Interviewer: The starting design is a 74-residue helical minibinder against an RNA-binding S4 domain-containing protein from Deinococci.

Target: MGKEVKSAPEVDRQAAEMAAQVGGGRVAFSGFLEPDAADALLAALRRRGVHAGASGGYAGAVRRVVYAAPDGVPEATPRLSALYAEGCADPQALQVAARAVAGEGAVGDATTHADGATVVLLAPVPQALLGTVRVGGAQSRLTEVPPGLAFGGSEKLQPAVVPSLRVDVLGARAFKVSRAYFAKGVEAGRVSVNGKPAGKSASAAEGDEVFAAGLGRFKVVKVEGETRRGNLRVTLQVERS

Starting binder: GYADYFEEIKQALRNGDFDRADEALEEMEIDEDLSDRENQLASTIYDYFLENADDMSAEEILAYIDRKIRAFLQ

In silico complex, binder last:
Amino acid sequence: MGKEVKSAPEVDRQAAEMAAQVGGGRVAFSGFLEPDAADALLAALRRRGVHAGASGGYAGAVRRVVYAAPDGVPEATPRLSALYAEGCADPQALQVAARAVAGEGAVGDATTHADGATVVLLAPVPQALLGTVRVGGAQSRLTEVPPGLAFGGSEKLQPAVVPSLRVDVLGARAFKVSRAYFAKGVEAGRVSVNGKPAGKSASAAEGDEVFAAGLGRFKVVKVEGETRRGNLRVTLQVERS
Amino acid sequence: GYADYFEEIKQALRNGDFDRADEALEEMEIDEDLSDRENQLASTIYDYFLENADDMSAEEILAYIDRKIRAFLQ
Repeated sequence: MGKEVKSAPEVDRQAAEMAAQVGGGRVAFSGFLEPDAADALLAALRRRGVHAGASGGYAGAVRRVVYAAPDGVPEATPRLSALYAEGCADPQALQVAARAVAGEGAVGDATTHADGATVVLLAPVPQALLGTVRVGGAQSRLTEVPPGLAFGGSEKLQPAVVPSLRVDVLGARAFKVSRAYFAKGVEAGRVSVNGKPAGKSASAAEGDEVFAAGLGRFKVVKVEGETRRGNLRVTLQVERS
Repeated sequence: GYADYFEEIKQALRNGDFDRADEALEEMEIDEDLSDRENQLASTIYDYFLENADDMSAEEILAYIDRKIRAFLQ
């Protein structure tokens, strides 16, 4: 019987175990989780005052690993890898094959490309997956992902020049709506920063993720510097609903 | 209203005063007394200004503004 992703006692138990590891000075990781399970675990960790995040290896990943870290550990994300199956047209079969070797919690999303498929895994990749593996009843050669191949969904870095890091400013540029329109969404409670409802004067820092119901989400990837007039050059990663 | 803002912005650009144009655009895009359509016009023009002001002449920016106002009035 696997973990019940909708069971509050099971989520609370996992959060307590991860919090204990963090209290012992270690970074804690879940396995790959479906969206609802990852969201529930994040919320439970954050209610315990624990620094937590989630990653599936790329923007828009469906299955994600939840990580928790002691205060002052800024780069505590899980180590992820990917494998490429040339000629594979069935990403679900690739995912199943990877799970058979590495286990359910070690395998993330699988994605179709023009000439094959990729699958994301927790590092290190088991040696048995480096080579020829049965995928959907056929032998497939699994390799490192070719340079330049994009995993999963599109990730597009969007440069912007903004007068400040206020959430209403950033959201207007991210979604191409008026600043006034986005601010009304903030006031109406439709906007959150890192899962916490945004206040009227909220700002977002480098690394923050902003969700806007009805519009999508964006992450402040980098604050690059200033223009001659003192405005800010930023890089956003935007996913529209 | 919005006409007063754009008269100020255009006069600033004619004088080469890009800092004044920047300030006026920022004030305009958050002015709660303007309509939703007027706020959107302001934000569209300000986004263009922010992206392009370091590399474009005042004349080029003025031409863009005039085109956007004309389209807004139709």

How does it sit?

Designer: Its second and third helices face a basic patch. On helix 2, the binder's Asp19 forms a salt bridge with target Arg229, while Glu26 and Glu29 pair with target Arg179. Helix 3 runs from the target's Lys184, past Ala180 and Ser178, to Pro163 and Val161. All structures and binding effects here are computed estimates, not measurements.

Interviewer: The first step is F18D, D19N, E26D and D36N. Phe18 rests against target Arg229, the three acids pair with target Arg229, Arg179 and Lys184 respectively, and Glu26 also touches target Pro163. Is this a better binder?

Designer: No, it's predicted to be far poorer, with no reliable pose. Neutralizing two acids and shortening another probably weakens the charge pairing, though no single edit can be blamed.

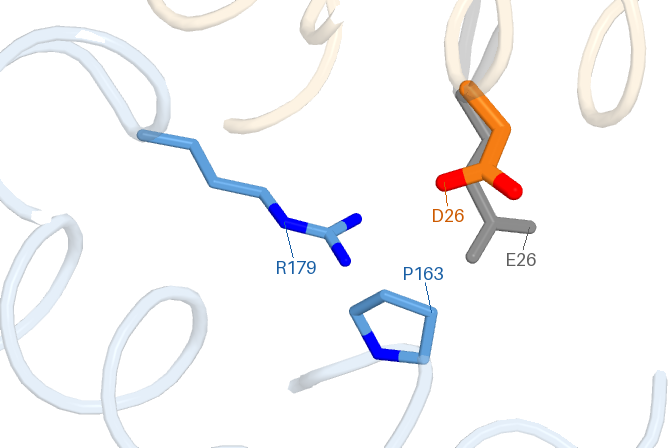
E26D near target Pro163 and Arg179, with the old side chain gray, the new one orange and target residues blue. Dashes in these pictures mark polar contacts in a single prediction; the text counts only contacts that most of the models share.

Interviewer: Back on the starting design, take Q40T, D47L, E51L and A53V. Gln40 and Glu51 hydrogen-bond to the target backbone at Ser178 and Val161, while Asp47 and Ala53 graze target Arg173 and Arg229. Is binding preserved?

Designer: No, predicted binding is greatly reduced, and the binder's placement becomes uncertain. Trading polar groups for hydrocarbon may leave target groups without hydrogen-bond partners.

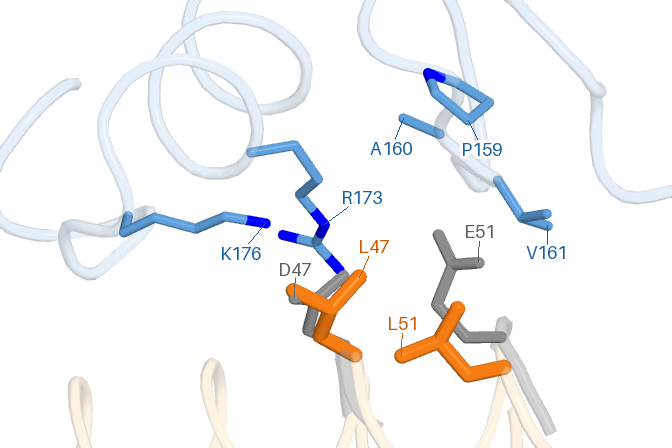
E51L and D47L with target Val161, Arg173 and Lys176.

Interviewer: Would D47T alone, replacing the aspartate that brushes target Arg173, be a step backward?

Designer: No, a predicted step forward, and it becomes the incumbent, the design to beat. Thr47 hydrogen-bonds to Arg173, and binder Ile30 gains contact with target Ala180. Aspartate looks like the natural partner for arginine, but threonine's hydroxyl seems better placed here.

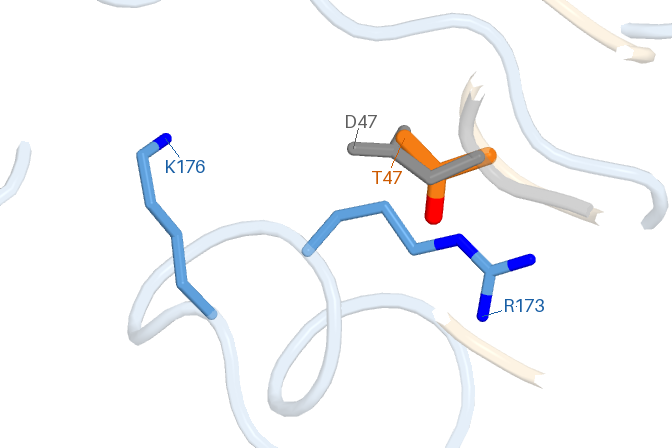
D47T beside target Arg173 and Lys176.

Interviewer: Binder Ile65, on helix 4, has no steady target contact. If I introduce I65V, does binding go down?

Designer: No, it holds steady in the prediction, and the incumbent stays. Val65 is also off the interface. Binder Asp54 gains a salt bridge to target Arg233, while Ile30 and Glu51 lose packing against target Ala180 and Val161, changes this edit doesn't readily explain.

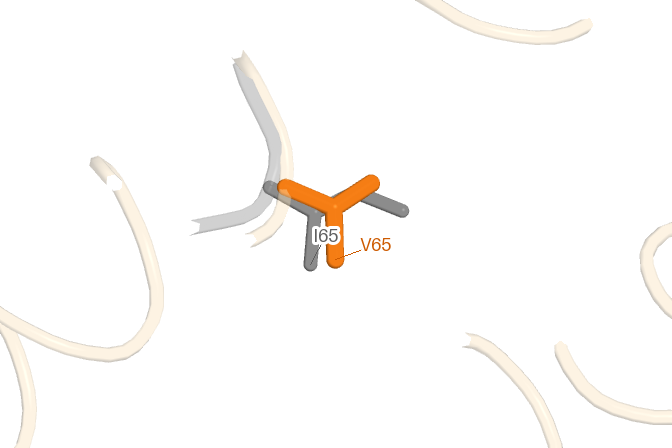
I65V, with no target residue close enough to draw.

Interviewer: Consider E23R, I30M, N39H and Q40M. Glu23 has no regular partner, Ile30 meets target Arg179 and Ala180, and Asn39 meets Ala180. Gln40 lies against target Val177 and Ser178, hydrogen-bonding to the latter's backbone. Stronger, weaker or no change?

Designer: Stronger, as modelled, so all four carry forward. Arg23 stays off the interface, and the others keep their packing partners, though Met40 gives up the hydrogen bond. Binder Thr47 now also packs against target Arg173, while Glu26 leaves target Pro163. Flexible methionines may fit this surface better, but the credit belongs to the group.

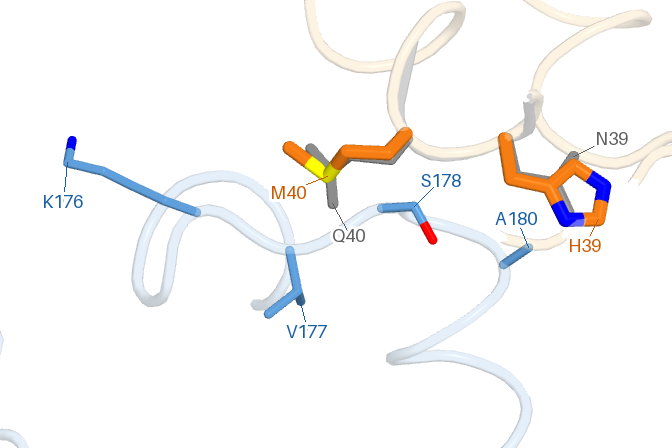
Q40M and N39H with target Val177, Ser178 and Ala180.

Interviewer: Next come D19L, E26S, M40V and D54G. Asp19 and Glu26 pair with target Arg229 and Arg179, Met40 covers target Val177 and Ser178, and Asp54 hydrogen-bonds to the backbone of target Arg228. Tighter or looser than the incumbent?

Designer: Far looser by prediction, with no trustworthy pose. Removing three acids facing an arginine-rich surface is the likely cost, and glycine may also loosen the binder's loop.

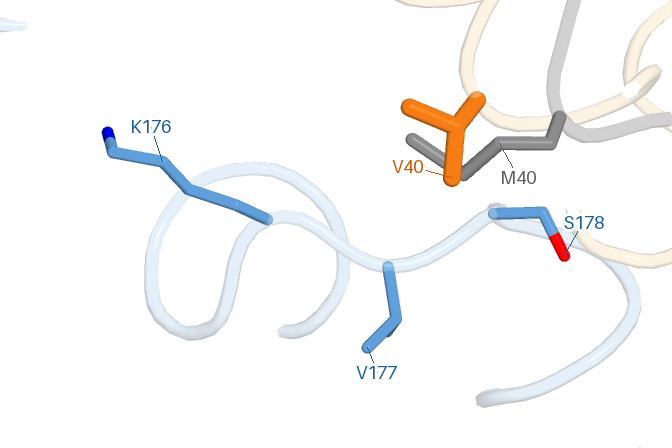
M40V beside target Lys176, Val177 and Ser178.

Interviewer: What about D22P, E26F, Y46I and A53M? Asp22 and Ala53 skim target Asn231 and Arg229, Glu26 pairs with target Arg179, and Tyr46 rests on target Pro163. Does this beat the incumbent?

Designer: No, it's computed to be a much poorer binder. Phe26 reaches Pro163 and Met53 meets Arg229, but Pro22 has no stable contact and Ile46 only grazes target Arg173. Binder Leu50 trades target Asn231 for Val162. The salt bridges from positions 19 and 26 disappear, which probably outweighs the new packing, and proline may strain helix 2.

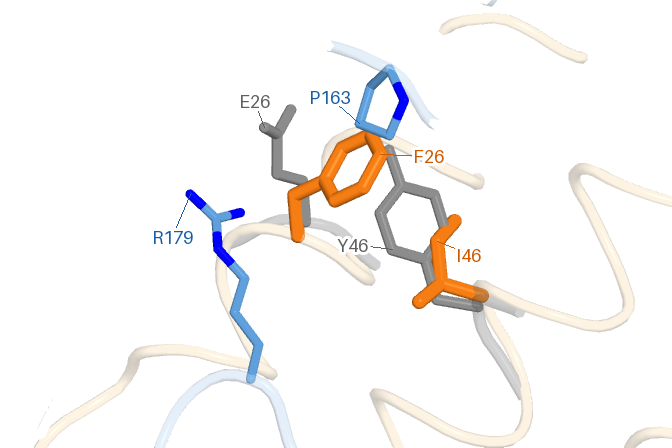
E26F and Y46I with target Pro163 and Arg179.

Interviewer: Now F18L, D19S, E29D and L50I. Phe18 and Asp19 engage target Arg229, Glu29 pairs with target Arg179, and Leu50 touches target Val161 and Asn231. Does binding survive?

Designer: It's predicted to fall sharply, and no dependable pose emerges. Even conservative edits alter reach and shape: aspartate may fall short of Arg179, while serine removes a charge altogether.

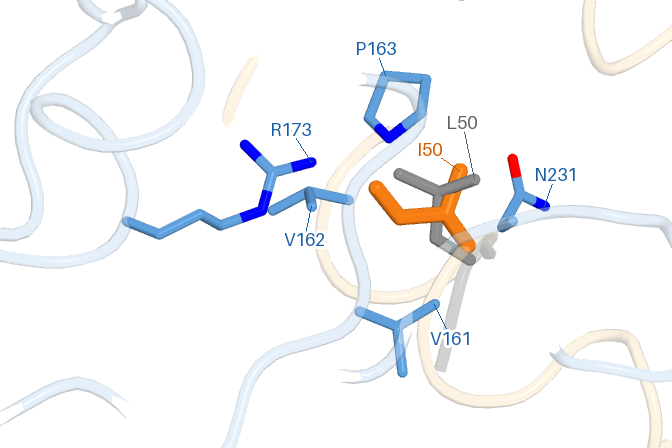
L50I among target Val161, Pro163, Arg173 and Asn231.

Interviewer: Would E27K be a setback? Glu27 sits on binder helix 2 without a lasting target contact.

Designer: No, the prediction is more like standing still, and the edit isn't kept. Lys27 finds no partner either, presumably why reversing this charge is tolerated.

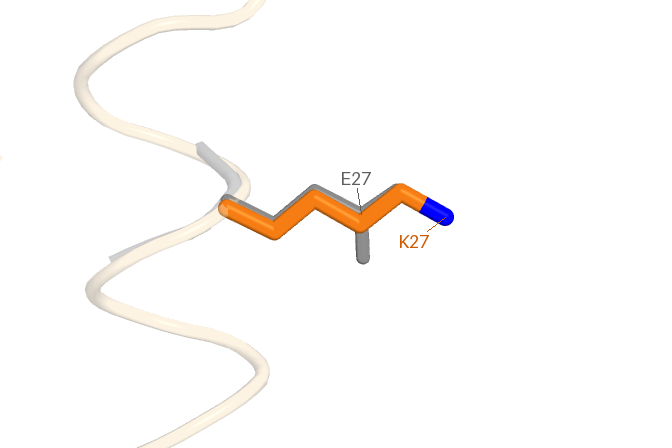
E27K, with no target residue in drawing range.

Interviewer: Suppose I introduce F18Y, D19E, M40Q and A53L. Phe18, Asp19 and, faintly, Ala53 touch target Arg229, and Met40 lies over target Val177 and Ser178. Does binding go down?

Designer: Yes, modelled binding drops steeply, leaving no reliable contacts to interpret. Gln40 is compatible with the starting pose, so I suspect crowding from three larger side chains around Arg229.

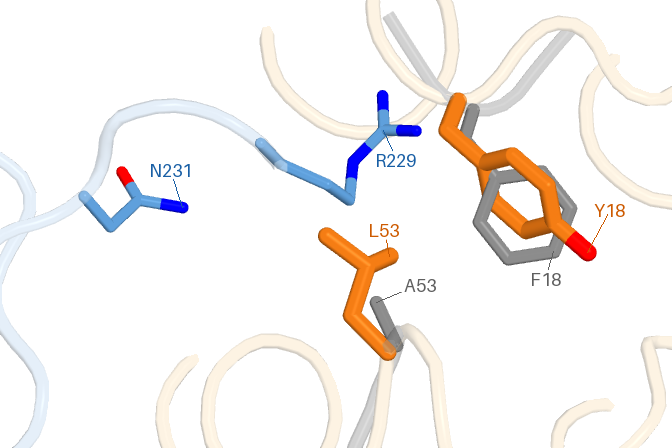
A53L and F18Y near target Arg229 and Asn231.

Interviewer: L34M changes a binder loop residue with no steady target contact. Which bin: stronger, weaker or no change?

Designer: No predicted change, so the incumbent stands. Met34 doesn't engage the target either, and one hydrophobic side chain apparently serves as well as the other.

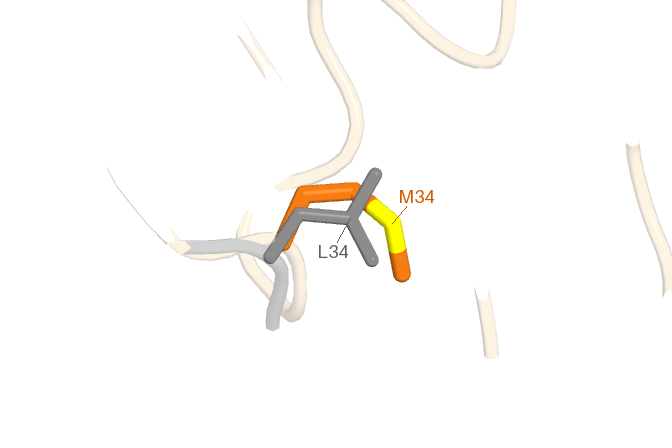
L34M, with no target residue near enough to show.

Interviewer: Take Y2R, S43T, M56L and I65V. Only Ser43 has steady contacts, touching target Ser178 and hydrogen-bonding to the backbone of target Arg179. Tighter or looser?

Designer: Tighter in the prediction, and all four enter the incumbent. Thr43 keeps both contacts, the other three remain off the interface, and binder Leu50 loses target Asn231. Threonine's methyl may help position the hydroxyl, or the other edits may steady the fold. I65V alone is neutral in its earlier setting, and the contacts don't settle the cause.

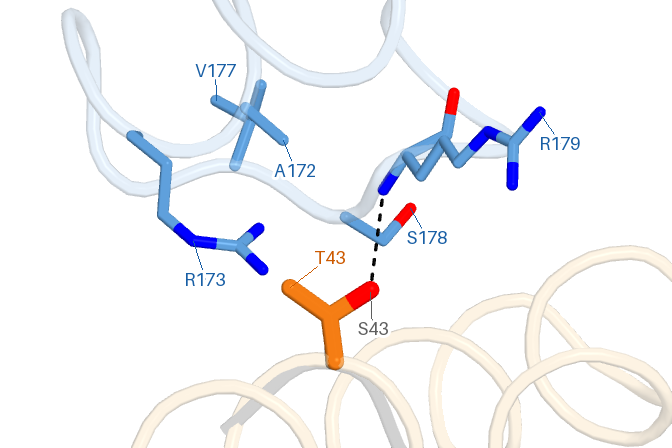
S43T with target Arg173, Val177, Ser178 and Arg179.

Interviewer: Then E26Q, Y46V, T47Q and E51Q. Glu26 pairs with target Arg179, Thr47 hydrogen-bonds to target Arg173, and Tyr46 and Glu51 lean on target Pro163 and Val161. Is this version the better binder?

Designer: No, it's expected to be far poorer. The binder shifts, Gln26 and Val46 have no steady contacts, Gln47 touches Arg173 without the hydrogen bond, and Gln51 only skims target Ala160 and Val161. Losing charge pairing and aromatic packing together probably unseats it.

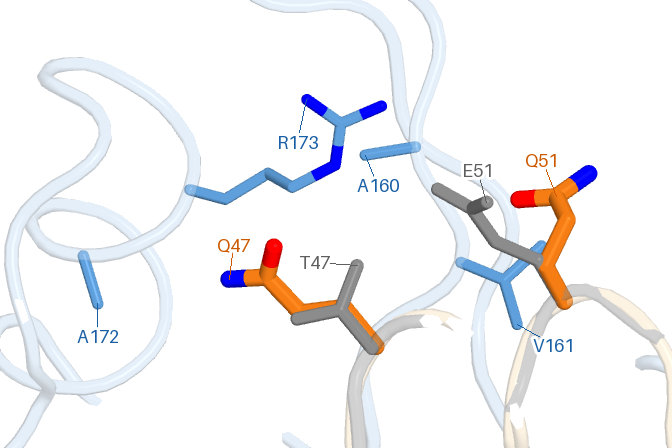
T47Q and E51Q with target Ala160, Val161, Ala172 and Arg173.

Interviewer: F18A removes the ring lying against target Arg229. Is binding preserved?

Designer: Yes, essentially preserved as modelled, although the incumbent keeps Phe18. Ala18 hardly reaches Arg229, suggesting that the ring's contact contributes little.

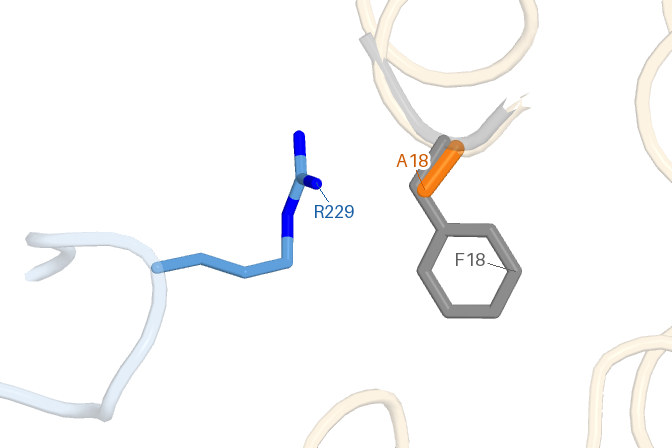
F18A beside target Arg229.

Interviewer: Would F18W, T43I, T47H and E51W be a step backward? Phe18 and Glu51 touch target Arg229 and Val161, while Thr43 and Thr47 hydrogen-bond to the target's Arg179 backbone and Arg173.

Designer: Yes, predicted binding worsens greatly, and the pose moves. Trp18 and His47 retain their positions' contacts, Trp51 reaches a patch including target Leu130, Leu142 and Pro159, and binder Asp55 pairs with target Arg141. But Ile43, now against target Val177, cannot make the backbone bond, and the binder loses its contacts with target Ala180 and Lys184. The new contacts seem to come at the expense of more useful ones.

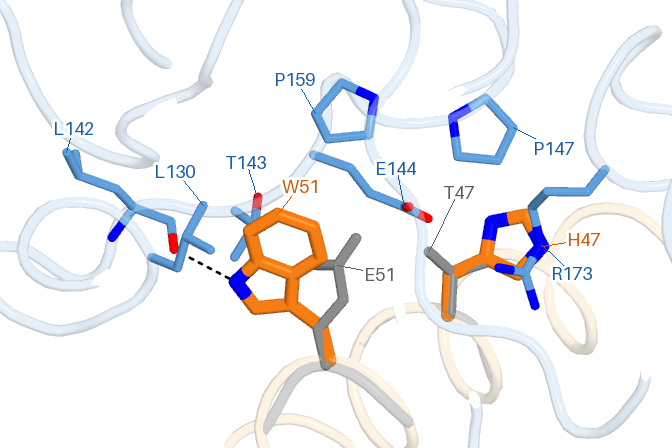
E51W and T47H with target Leu130, Leu142, Pro159 and Arg173.

Interviewer: Which design comes out best overall?

Designer: The one carrying Y2R, E23R, I30M, N39H, Q40M, S43T, D47T, M56L and I65V. It's predicted to bind far better than the start, with a confidently modelled interface.

Final binder: GRADYFEEIKQALRNGDFDRADRALEEMEMDEDLSDREHMLATTIYTYFLENADDLSAEEILAYVDRKIRAFLQ

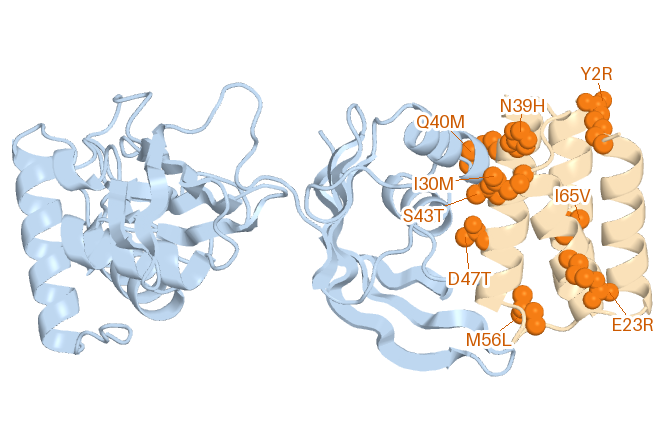
The final complex, with the target pale blue, the binder pale orange and side chains that differ from the start as orange spheres.

Interviewer: So what does this target want from a binder?

Designer: The predictions favor acids facing its basic residues: binder Asp19 for target Arg229, Glu26 and Glu29 for Arg179, Asp36 for Lys184, and Asp54 for Arg233. They favor small hydroxyl side chains on helix 3, with Thr43 at the target's Arg179 backbone and Thr47 at Arg173. Only D47T shows a gain in isolation.

For packing, they favor binder Met30 and His39 at target Ala180, Met40 at Val177 and Ser178, Tyr46 and Leu50 at Pro163, and Glu51 at Val161. Binder positions 18, 27, 34 and 65 each tolerate the single edit tried.

They disfavor stripping out the paired acids or loading the interface with bulky side chains. Every step altering binder Asp19, Glu26 or Glu51 is predicted to bind far worse, though always with other edits sharing the blame.